Editing a minibinder against a Staphylococcus pathogenicity island protein

The target is a pathogenicity island protein from Staphylococcus.

Target sequence: MNKHKLKKEILNYIKNHKETSFVEIERIFEENGFDYKGDGAYTSGNHENVVFWLGWNEEAFDIVAELKHDGLIEMNICPPMYYLIDGKSLNLPIVKSKNIKTDHWLPVAFTAV

Starting binder: SNLPERRQNGKKNPRVRALLGQLRTPKLSEAELRALYDAQQPEMSEEALARVLPAFRRLLAAARARQ

Folding the sequences together gives this model.
């Protein structure tokens, strides 16, 4: 699958749907026949126990990370309900403070810059 | 605003490998769904609520059907 094509399609989706979850991006991968599943984790650069999402391979997370690094999208905290309405979640406690010592889920969504 | 991230690999990080089992496709009860909605609703924007509410109602109906 052409990585450049996927990045463009994902960016266009986010521009038109705003607060886009990881589950919505999974649907884009699936529609393009892209194998995104793997054993990777997407965690906070400030705290490794703050987990945003799980279960993608390196290439899949790279796509989102590159769009973000290029300044095209931003990643912001969102309600866990955004994921639950799409039928997925992490079975981890939700981040409620900065002083966590075990793995916690911080749900996030993407917006276009 | 834009949260910093780090990518981690389950092959090199046993903690990450153990985390992979926490990805879920939950089938929540009606009570669980209502509790989550009630806790989050005050913090959701009008736009977020408009997005969430129709799907939330469908999830409630599905949960009732399973009871």
């Amino acid at each position: 699958m052409n990585k450049h094509k996927l990045k463009k399609e994902i960016l266009n989706y986010i521009k038109n749907h705003k607060e886009t979850s990881f589950v919505e991006i999974e649907r884009i991968f699936e529609e393009n026949g892209f194998d995104y599943k793997g054993d990777g984790a997407y965690t906070s650069g400030n705290h490794e126990n703050v987990v945003f999402w799980l279960g993608w391979n390196e290439e899949a997370f790279d796509i989102v990370a590159e769009l973000k690094h290029d300044g095209l999208i931003e990643m912001n905290i969102c309600p866990p309900m955004y994921y639950l309405i799409d039928g997925k979640s992490l079975n981890l406690p939700i981040v409620k403070s900065k002083n966590i010592k075990t793995d916690h889920w911080l749900p996030v969504a993407f917006t276009a810059v | 605003s834009n949260l910093p991230e780090r990518r981690q690999n389950g092959k090199k990080n046993p903690r990450v490998r153990a985390l992979l089992g926490q990805l879920r496709t939950p089938k929540l009860s009606e009570a669980e769904l209502r509790a989550l909605y009630d806790a989050q609703q005050p913090e959701m924007s009008e736009e977020a609520l408009a997005r969430v509410l129709p799907a939330f109602r469908r999830l409630l109906a599905a949960a009732r059907a399973r009871q």

Every structure here, and every verdict on whether an edit helps or hurts binding, comes from computation rather than measurement.

1. The first mutant of the binder is Pro4Asn/Glu5Gln/Gln8Tyr/Lys11Arg. Pro4 lies on target Gly45, Glu5 forms a salt bridge with target Lys68, Gln8 hydrogen-bonds to target Thr43, and Lys11 grazes target Asp39. Computed binding goes down, so the starting design remains the incumbent. New hydrogen bonds appear, but Gln5 cannot pair charges with target Lys68, and binder Leu3 loses its backbone bond to target Met75. Those losses may outweigh the gains.

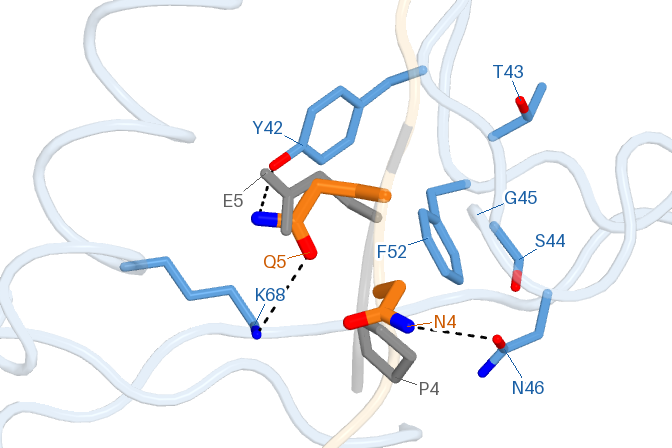
Glu5Gln and Pro4Asn near target Tyr42, Asn46 and Lys68, with old side chains gray, new ones orange and target residues blue. The close-ups each come from a single predicted structure, whose polar contacts are dashed; the description keeps to bonds found in a majority of the models.

2. Ser1Leu/Gly10His/Leu20His/Arg24Phe changes a serine that brushes target Met75 and Asn76, two neighbors of target Asp39, and an arginine resting on target Asn91. It ranks far lower. All four new residues find contacts, yet binder Asn2 and Leu3 lose their hydrogen bonds to target Met75, suggesting a loosened N-terminus.

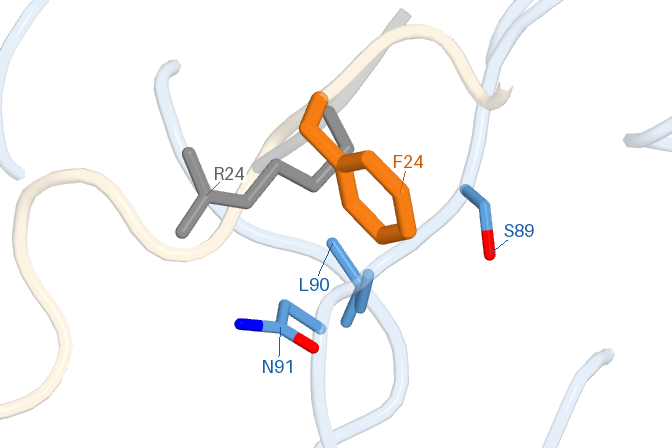
Arg24Phe beside target Ser89, Leu90 and Asn91.

3. In Arg6Tyr/Gln8Ile/Thr25Phe/Met44Trp, the first two edits replace strand residues hydrogen-bonded to target Thr43. In the binder's loops, Thr25 skims target Lys88 and Met44 sits against target Pro79. The set is predicted to destabilize the complex severely. No reliable pose emerges, so crowding by three new aromatic side chains is only a guess.

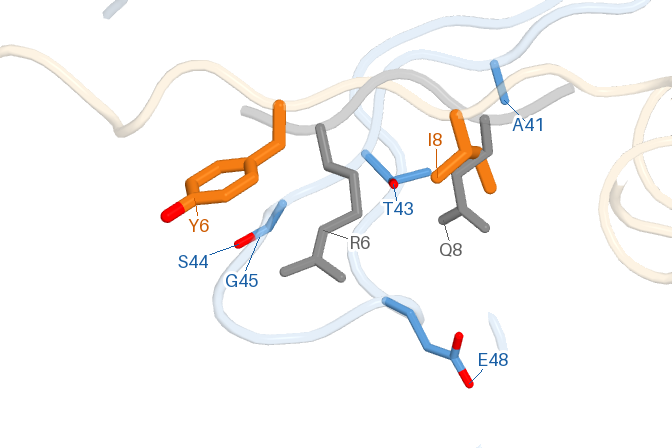
Arg6Tyr and Gln8Ile with target Ala41, Thr43 and Gly45.

4. Next comes Gln8Val/Arg24Gln/Leu36Glu/Gln40Glu. Gln8 bonds to target Ala41 and Thr43, and Arg24 to the backbone of target Ser89. On the binder's second helix, Leu36 scarcely reaches target Leu84, while Gln40 covers target Pro80 and Met81. Computed binding goes up, and all four edits pass into the new incumbent. Val8 keeps only the backbone bond to target Ala41, while binder Glu36, Leu33 and Leu59 now all meet target Leu84. Closer helix packing and valine's preference for strands could both contribute, though no edit is isolated.

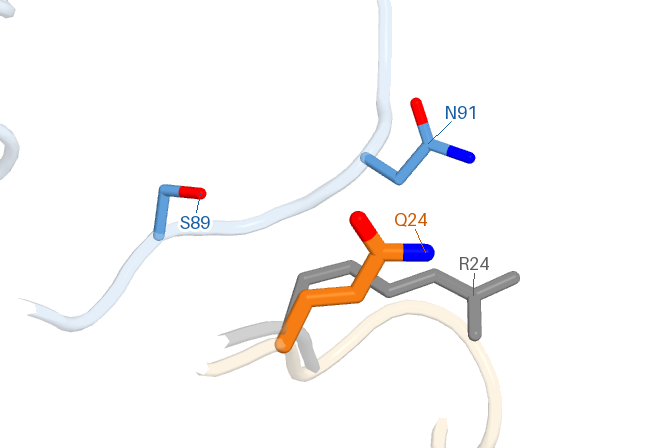
Arg24Gln next to target Ser89 and Asn91.

5. Arg15Glu/Thr25Glu/Ala48Lys/Ala55Thr alters a first-helix arginine that forms salt bridges with target Glu48 and Asp103. Thr25 touches target Lys88, and the two third-helix alanines lie against target Tyr82 and Ile85. The mutant is predicted to be highly damaging. Its placement is uncertain, but a glutamate facing two acidic target residues would plausibly be repelled.

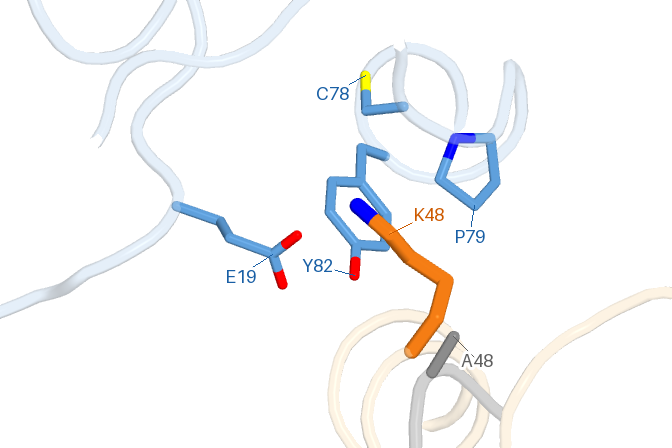
Ala48Lys, overlaid on the incumbent's pose, near target Glu19, Pro79 and Tyr82.

6. Val8Thr/Leu33Phe/Met44Val/Ala55Tyr changes the strand partner of target Ala41 and three residues on the target's hydrophobic patch of Pro79, Met81, Leu84 and Ile85. Computed binding drops steeply. There is no trustworthy structure to inspect, although the two new rings may be too large for this closely fitted surface.

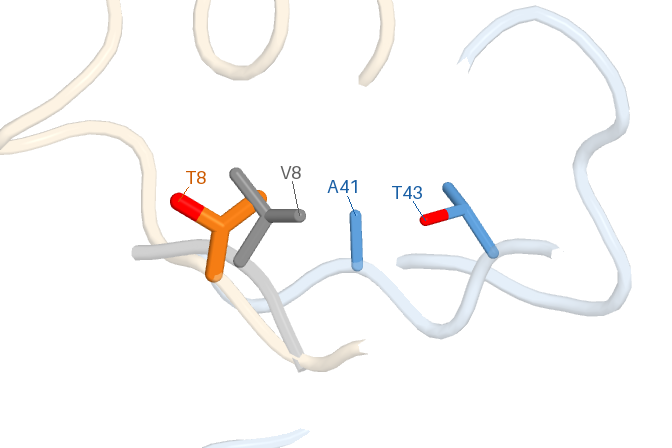
Val8Thr alongside target Ala41 and Thr43.

7. The edits here are Val16Lys/Glu43Asp/Val52Met/Ala55Phe. Val16 touches target Ala41, Glu43 grazes target Lys96, Val52 nestles among target Met81, Tyr82 and Ile85, and Ala55 also meets that isoleucine. This combination is predicted to weaken binding greatly. Lys16 gains a salt bridge to target Asp103, but Met52 retains only target Ile85 and Phe55 has no lasting contact. Added charge pairing apparently cannot make up for lost hydrophobic fit.

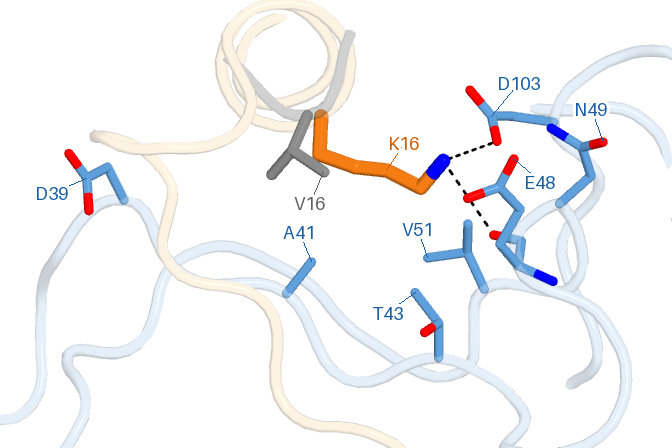
Val16Lys among target Ala41, Glu48 and Asp103.

8. Asn9Ser/Lys12Arg changes the end of the binder's strand, where Asn9 just reaches target Asp39, and the following loop, where Lys12 has no regular partner. The pair is predicted to stabilize the complex, and this mutant becomes the incumbent. Ser9 only brushes target Asp39 and Gly40, and Arg12 still lacks a partner, so the contacts do not explain the gain.

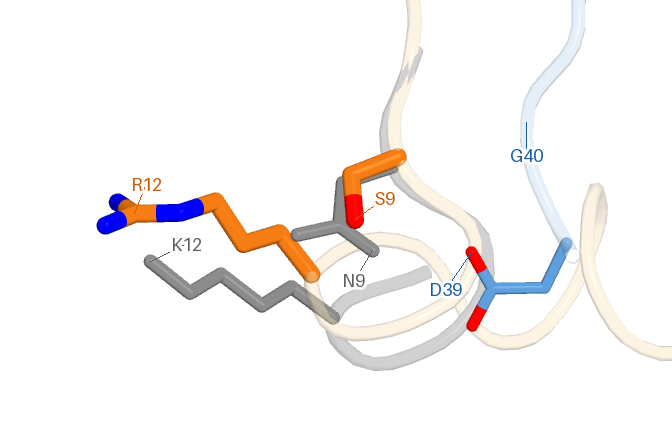
Asn9Ser and Lys12Arg with target Asp39 and Gly40.

9. Pro4Trp/Arg6Ser/Arg15Asp/Gln22Tyr replaces two neighbors of target Gly45, the arginine paired with target Asp103, and a glutamine hydrogen-bonded to target Asn91. It ranks far below the incumbent. With no dependable pose, the cause is open, but Asp15 could repel the acidic residue that arginine attracted.

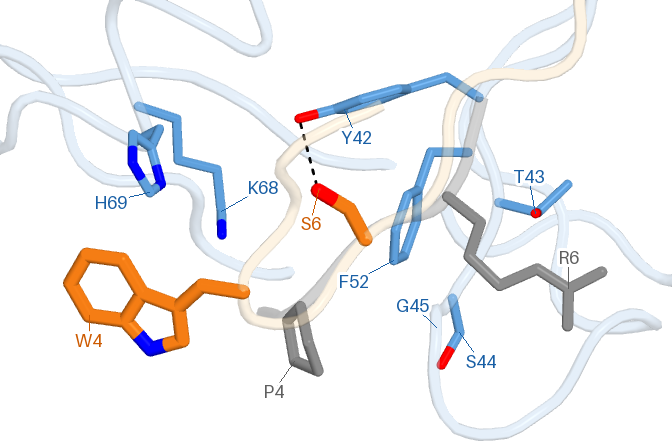
Arg6Ser and Pro4Trp near target Tyr42, Thr43 and Gly45.

10. In Thr25Asp/Ala39Arg, the original loop threonine leans on target Lys88, while the second-helix alanine has no consistent target contact. Binding is predicted to weaken. Asp25 forms no salt bridge with that lysine and merely skims target Gly87, Arg39 finds no partner, and binder Met44 leaves target Met81. Lost packing is a plausible cause.

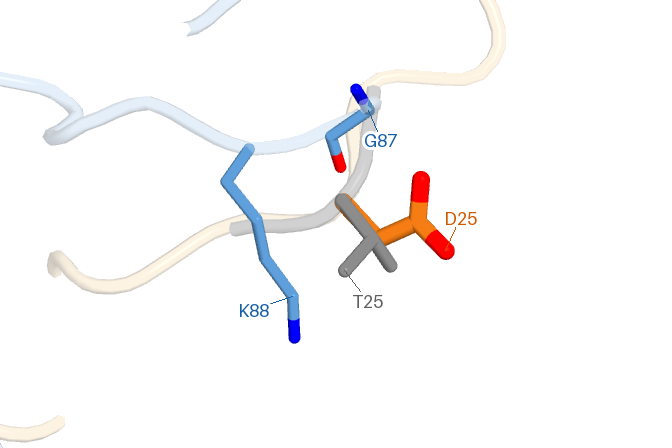
Thr25Asp beside target Gly87 and Lys88.

11. Ser9Asn/Arg15Glu/Glu40Gln/Ala55Ser restores two starting residues and changes two others. Ser9 grazes target Asp39, Arg15 bonds to target Glu48 and Asp103, Glu40 covers target Pro80 and Met81, and Ala55 meets target Ile85. Computed binding falls. Gln40 and Ser55 preserve their predecessors' contacts and Asn9 stays peripheral, but Glu15 disengages. The charge reversal is the likeliest culprit, though the reversions may also cost something.

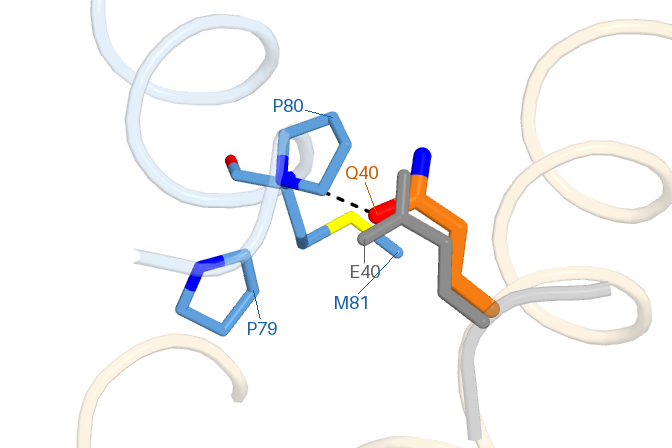
Glu40Gln against target Pro79, Pro80 and Met81.

12. Gln41Ala/Ala55Thr edits a second-helix glutamine with no stable target contact and the alanine against target Ile85. The mutant is predicted to destabilize the complex markedly. Ala41 makes no contact either, Thr55 hardly reaches the isoleucine, and binder Phe56 comes off target Met81. A branched side chain at position 55 may keep the third helix from seating closely.

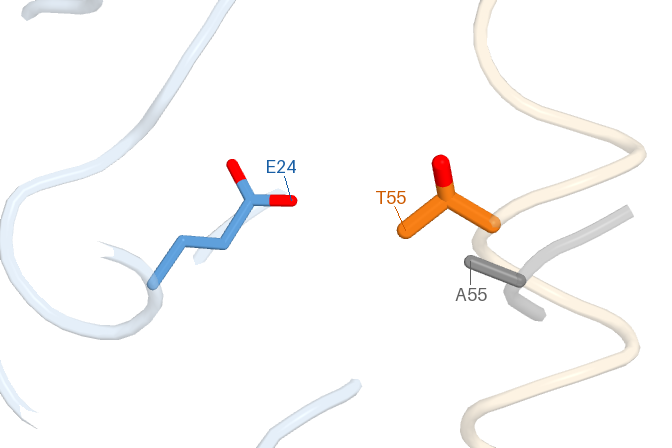
Ala55Thr near target Glu24, with the old binder overlaid on the new pose.

13. Thr25Asp/Ala63Arg pairs a change at the threonine on target Lys88 with one at a third-helix alanine outside the interface. Computed binding goes down sharply. Asp25 again only grazes target Gly87, and Arg63 stays unengaged. Binder Leu33 and Met44 lose target Leu84 and Met81 respectively, so the disturbance seems to reach the hydrophobic patch.

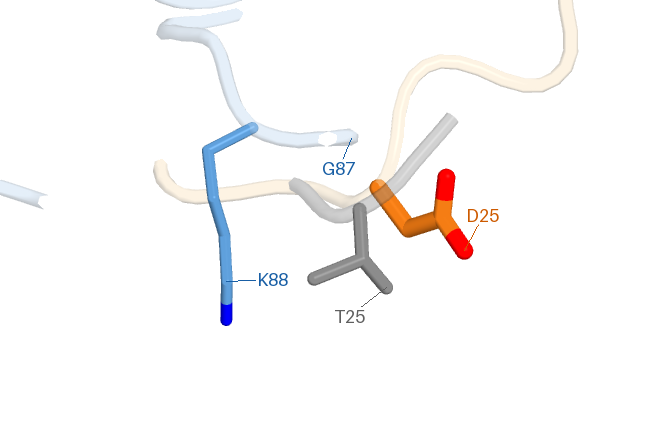
Thr25Asp with target Gly87 and Lys88.

14. Asn2Leu/Glu5Ser/Val52Ala/Phe56Met involves both ends of the binder. Asn2 hydrogen-bonds to target Met75, Glu5 pairs with target Lys68, and Val52 and Phe56 both press on target Met81. It ranks much lower. Leu2 moves to a different surface around target His47 and Val50, Ser5 lacks the salt bridge, and Ala52 loses contact, although Met56 holds its place. Losing anchors in two regions probably accounts for the drop.

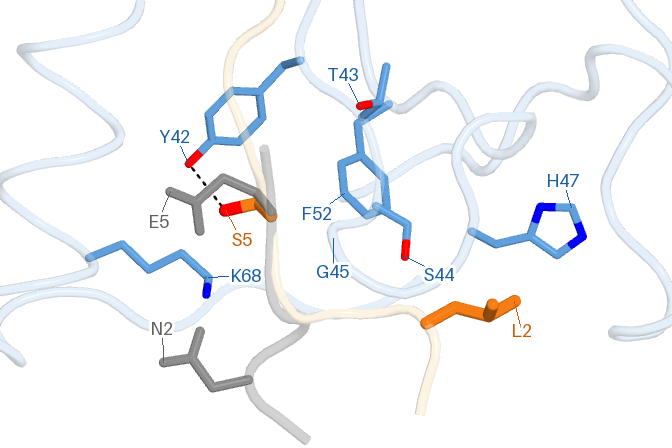
Glu5Ser and Asn2Leu among target Tyr42, His47, Phe52 and Lys68.

15. Now consider Ser1Asn/Leu3Phe/Leu20Met/Ala48Glu. Ser1 bonds through its backbone to target Asn76, Leu3 tucks against target Phe52 and Asn76, Leu20 touches target Asp39, and Ala48 lies on target Tyr82. Together the edits are predicted to be very damaging. The bound arrangement is unresolved, leaving extra bulk at position 3 and charge at position 48 as possible causes.

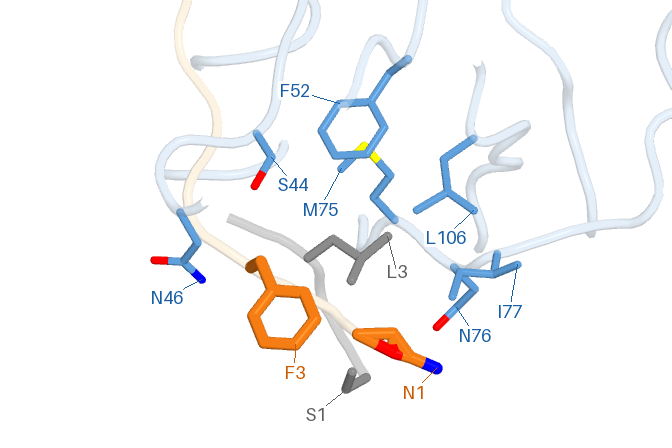
Leu3Phe and Ser1Asn near target Phe52, Met75 and Asn76.

16. Thr25Asp/Ala55Thr combines edits to the residues that rest on target Lys88 and Ile85. Binding is predicted to weaken greatly. No convincing pose results, but each substitution has come with reduced packing in other mutants, and those losses may add up here.

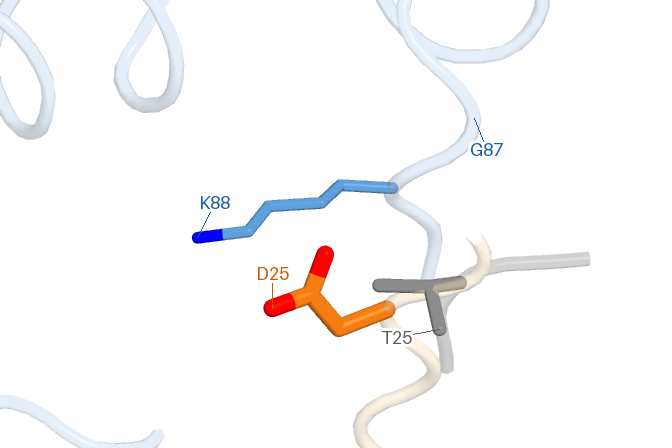
Thr25Asp in the vicinity of target Gly87 and Lys88.

17. Asn2Asp/Arg7Met/Gln22Ser/Met44Glu includes a strand arginine that lies across target Tyr42, Phe61 and Ala65 and forms a salt bridge with target Asp62. Asn2 and Gln22 bond to target Met75 and Asn91 respectively, and Met44 contacts target Pro79 and Met81. Computed binding plunges. The binder cannot be placed reliably, but removing a salt bridge and putting charge on a hydrophobic patch could both hurt.

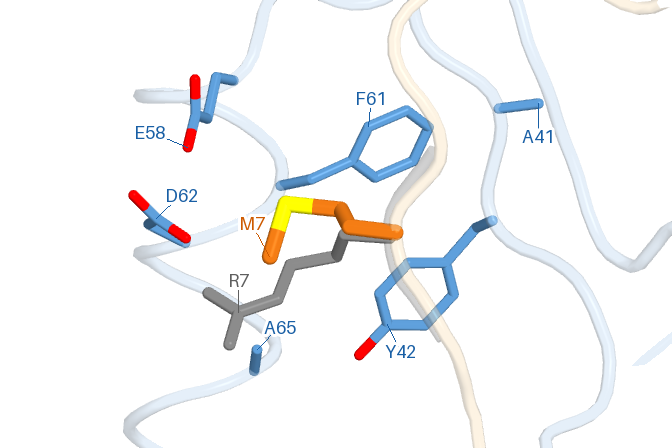
Arg7Met with target Tyr42, Phe61, Asp62 and Ala65.

The best design overall is mutant 8, which carries Gln8Val/Asn9Ser/Lys12Arg/Arg24Gln/Leu36Glu/Gln40Glu. It ranks far higher than the start, and its interface is modelled with confidence.

Final binder: SNLPERRVSGKRNPRVRALLGQLQTPKLSEAELRAEYDAEQPEMSEEALARVLPAFRRLLAAARARQ

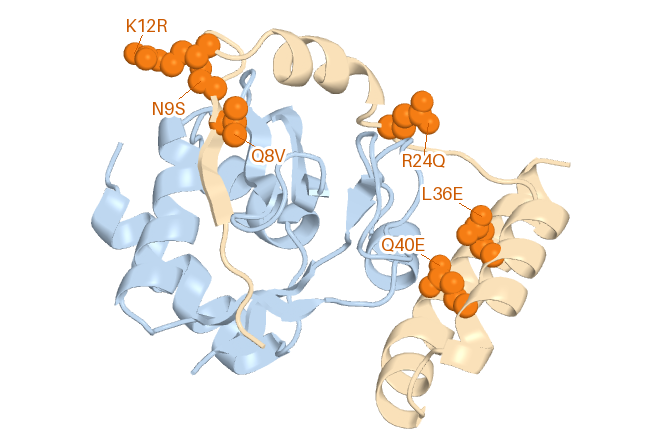
The whole final complex, with the target pale blue, the binder pale orange and side chains that differ from the start as orange spheres.

The predictions favor a binder whose N-terminal segment makes backbone hydrogen bonds to target Asp39, Ala41, Thr43, Gly45 and Met75. Along it, binder Leu3 supplies hydrophobic packing, acidic Glu5 meets target Lys68, basic Arg7 meets target Asp62, and valine suits position 8. In and just after the first helix, they favor a positive Arg15 facing target Asp103, leucines at 19 and 23 against target Leu54 and Trp53, and polar Gln22 at target Asn91.

The target's hydrophobic stretch from Pro79 to Ile85 is best matched, in these models, by closely fitted binder side chains: Leu33, Tyr37, Met44, Val52, Phe56 and Leu59, with small alanines at 48 and 55. The predictions argue against acids at binder positions 15 and 25, anything larger than alanine at 55, and lengthening or shortening Val52. Because every mutant carries several edits, these cautions are inferred from recurring patterns rather than from isolated changes.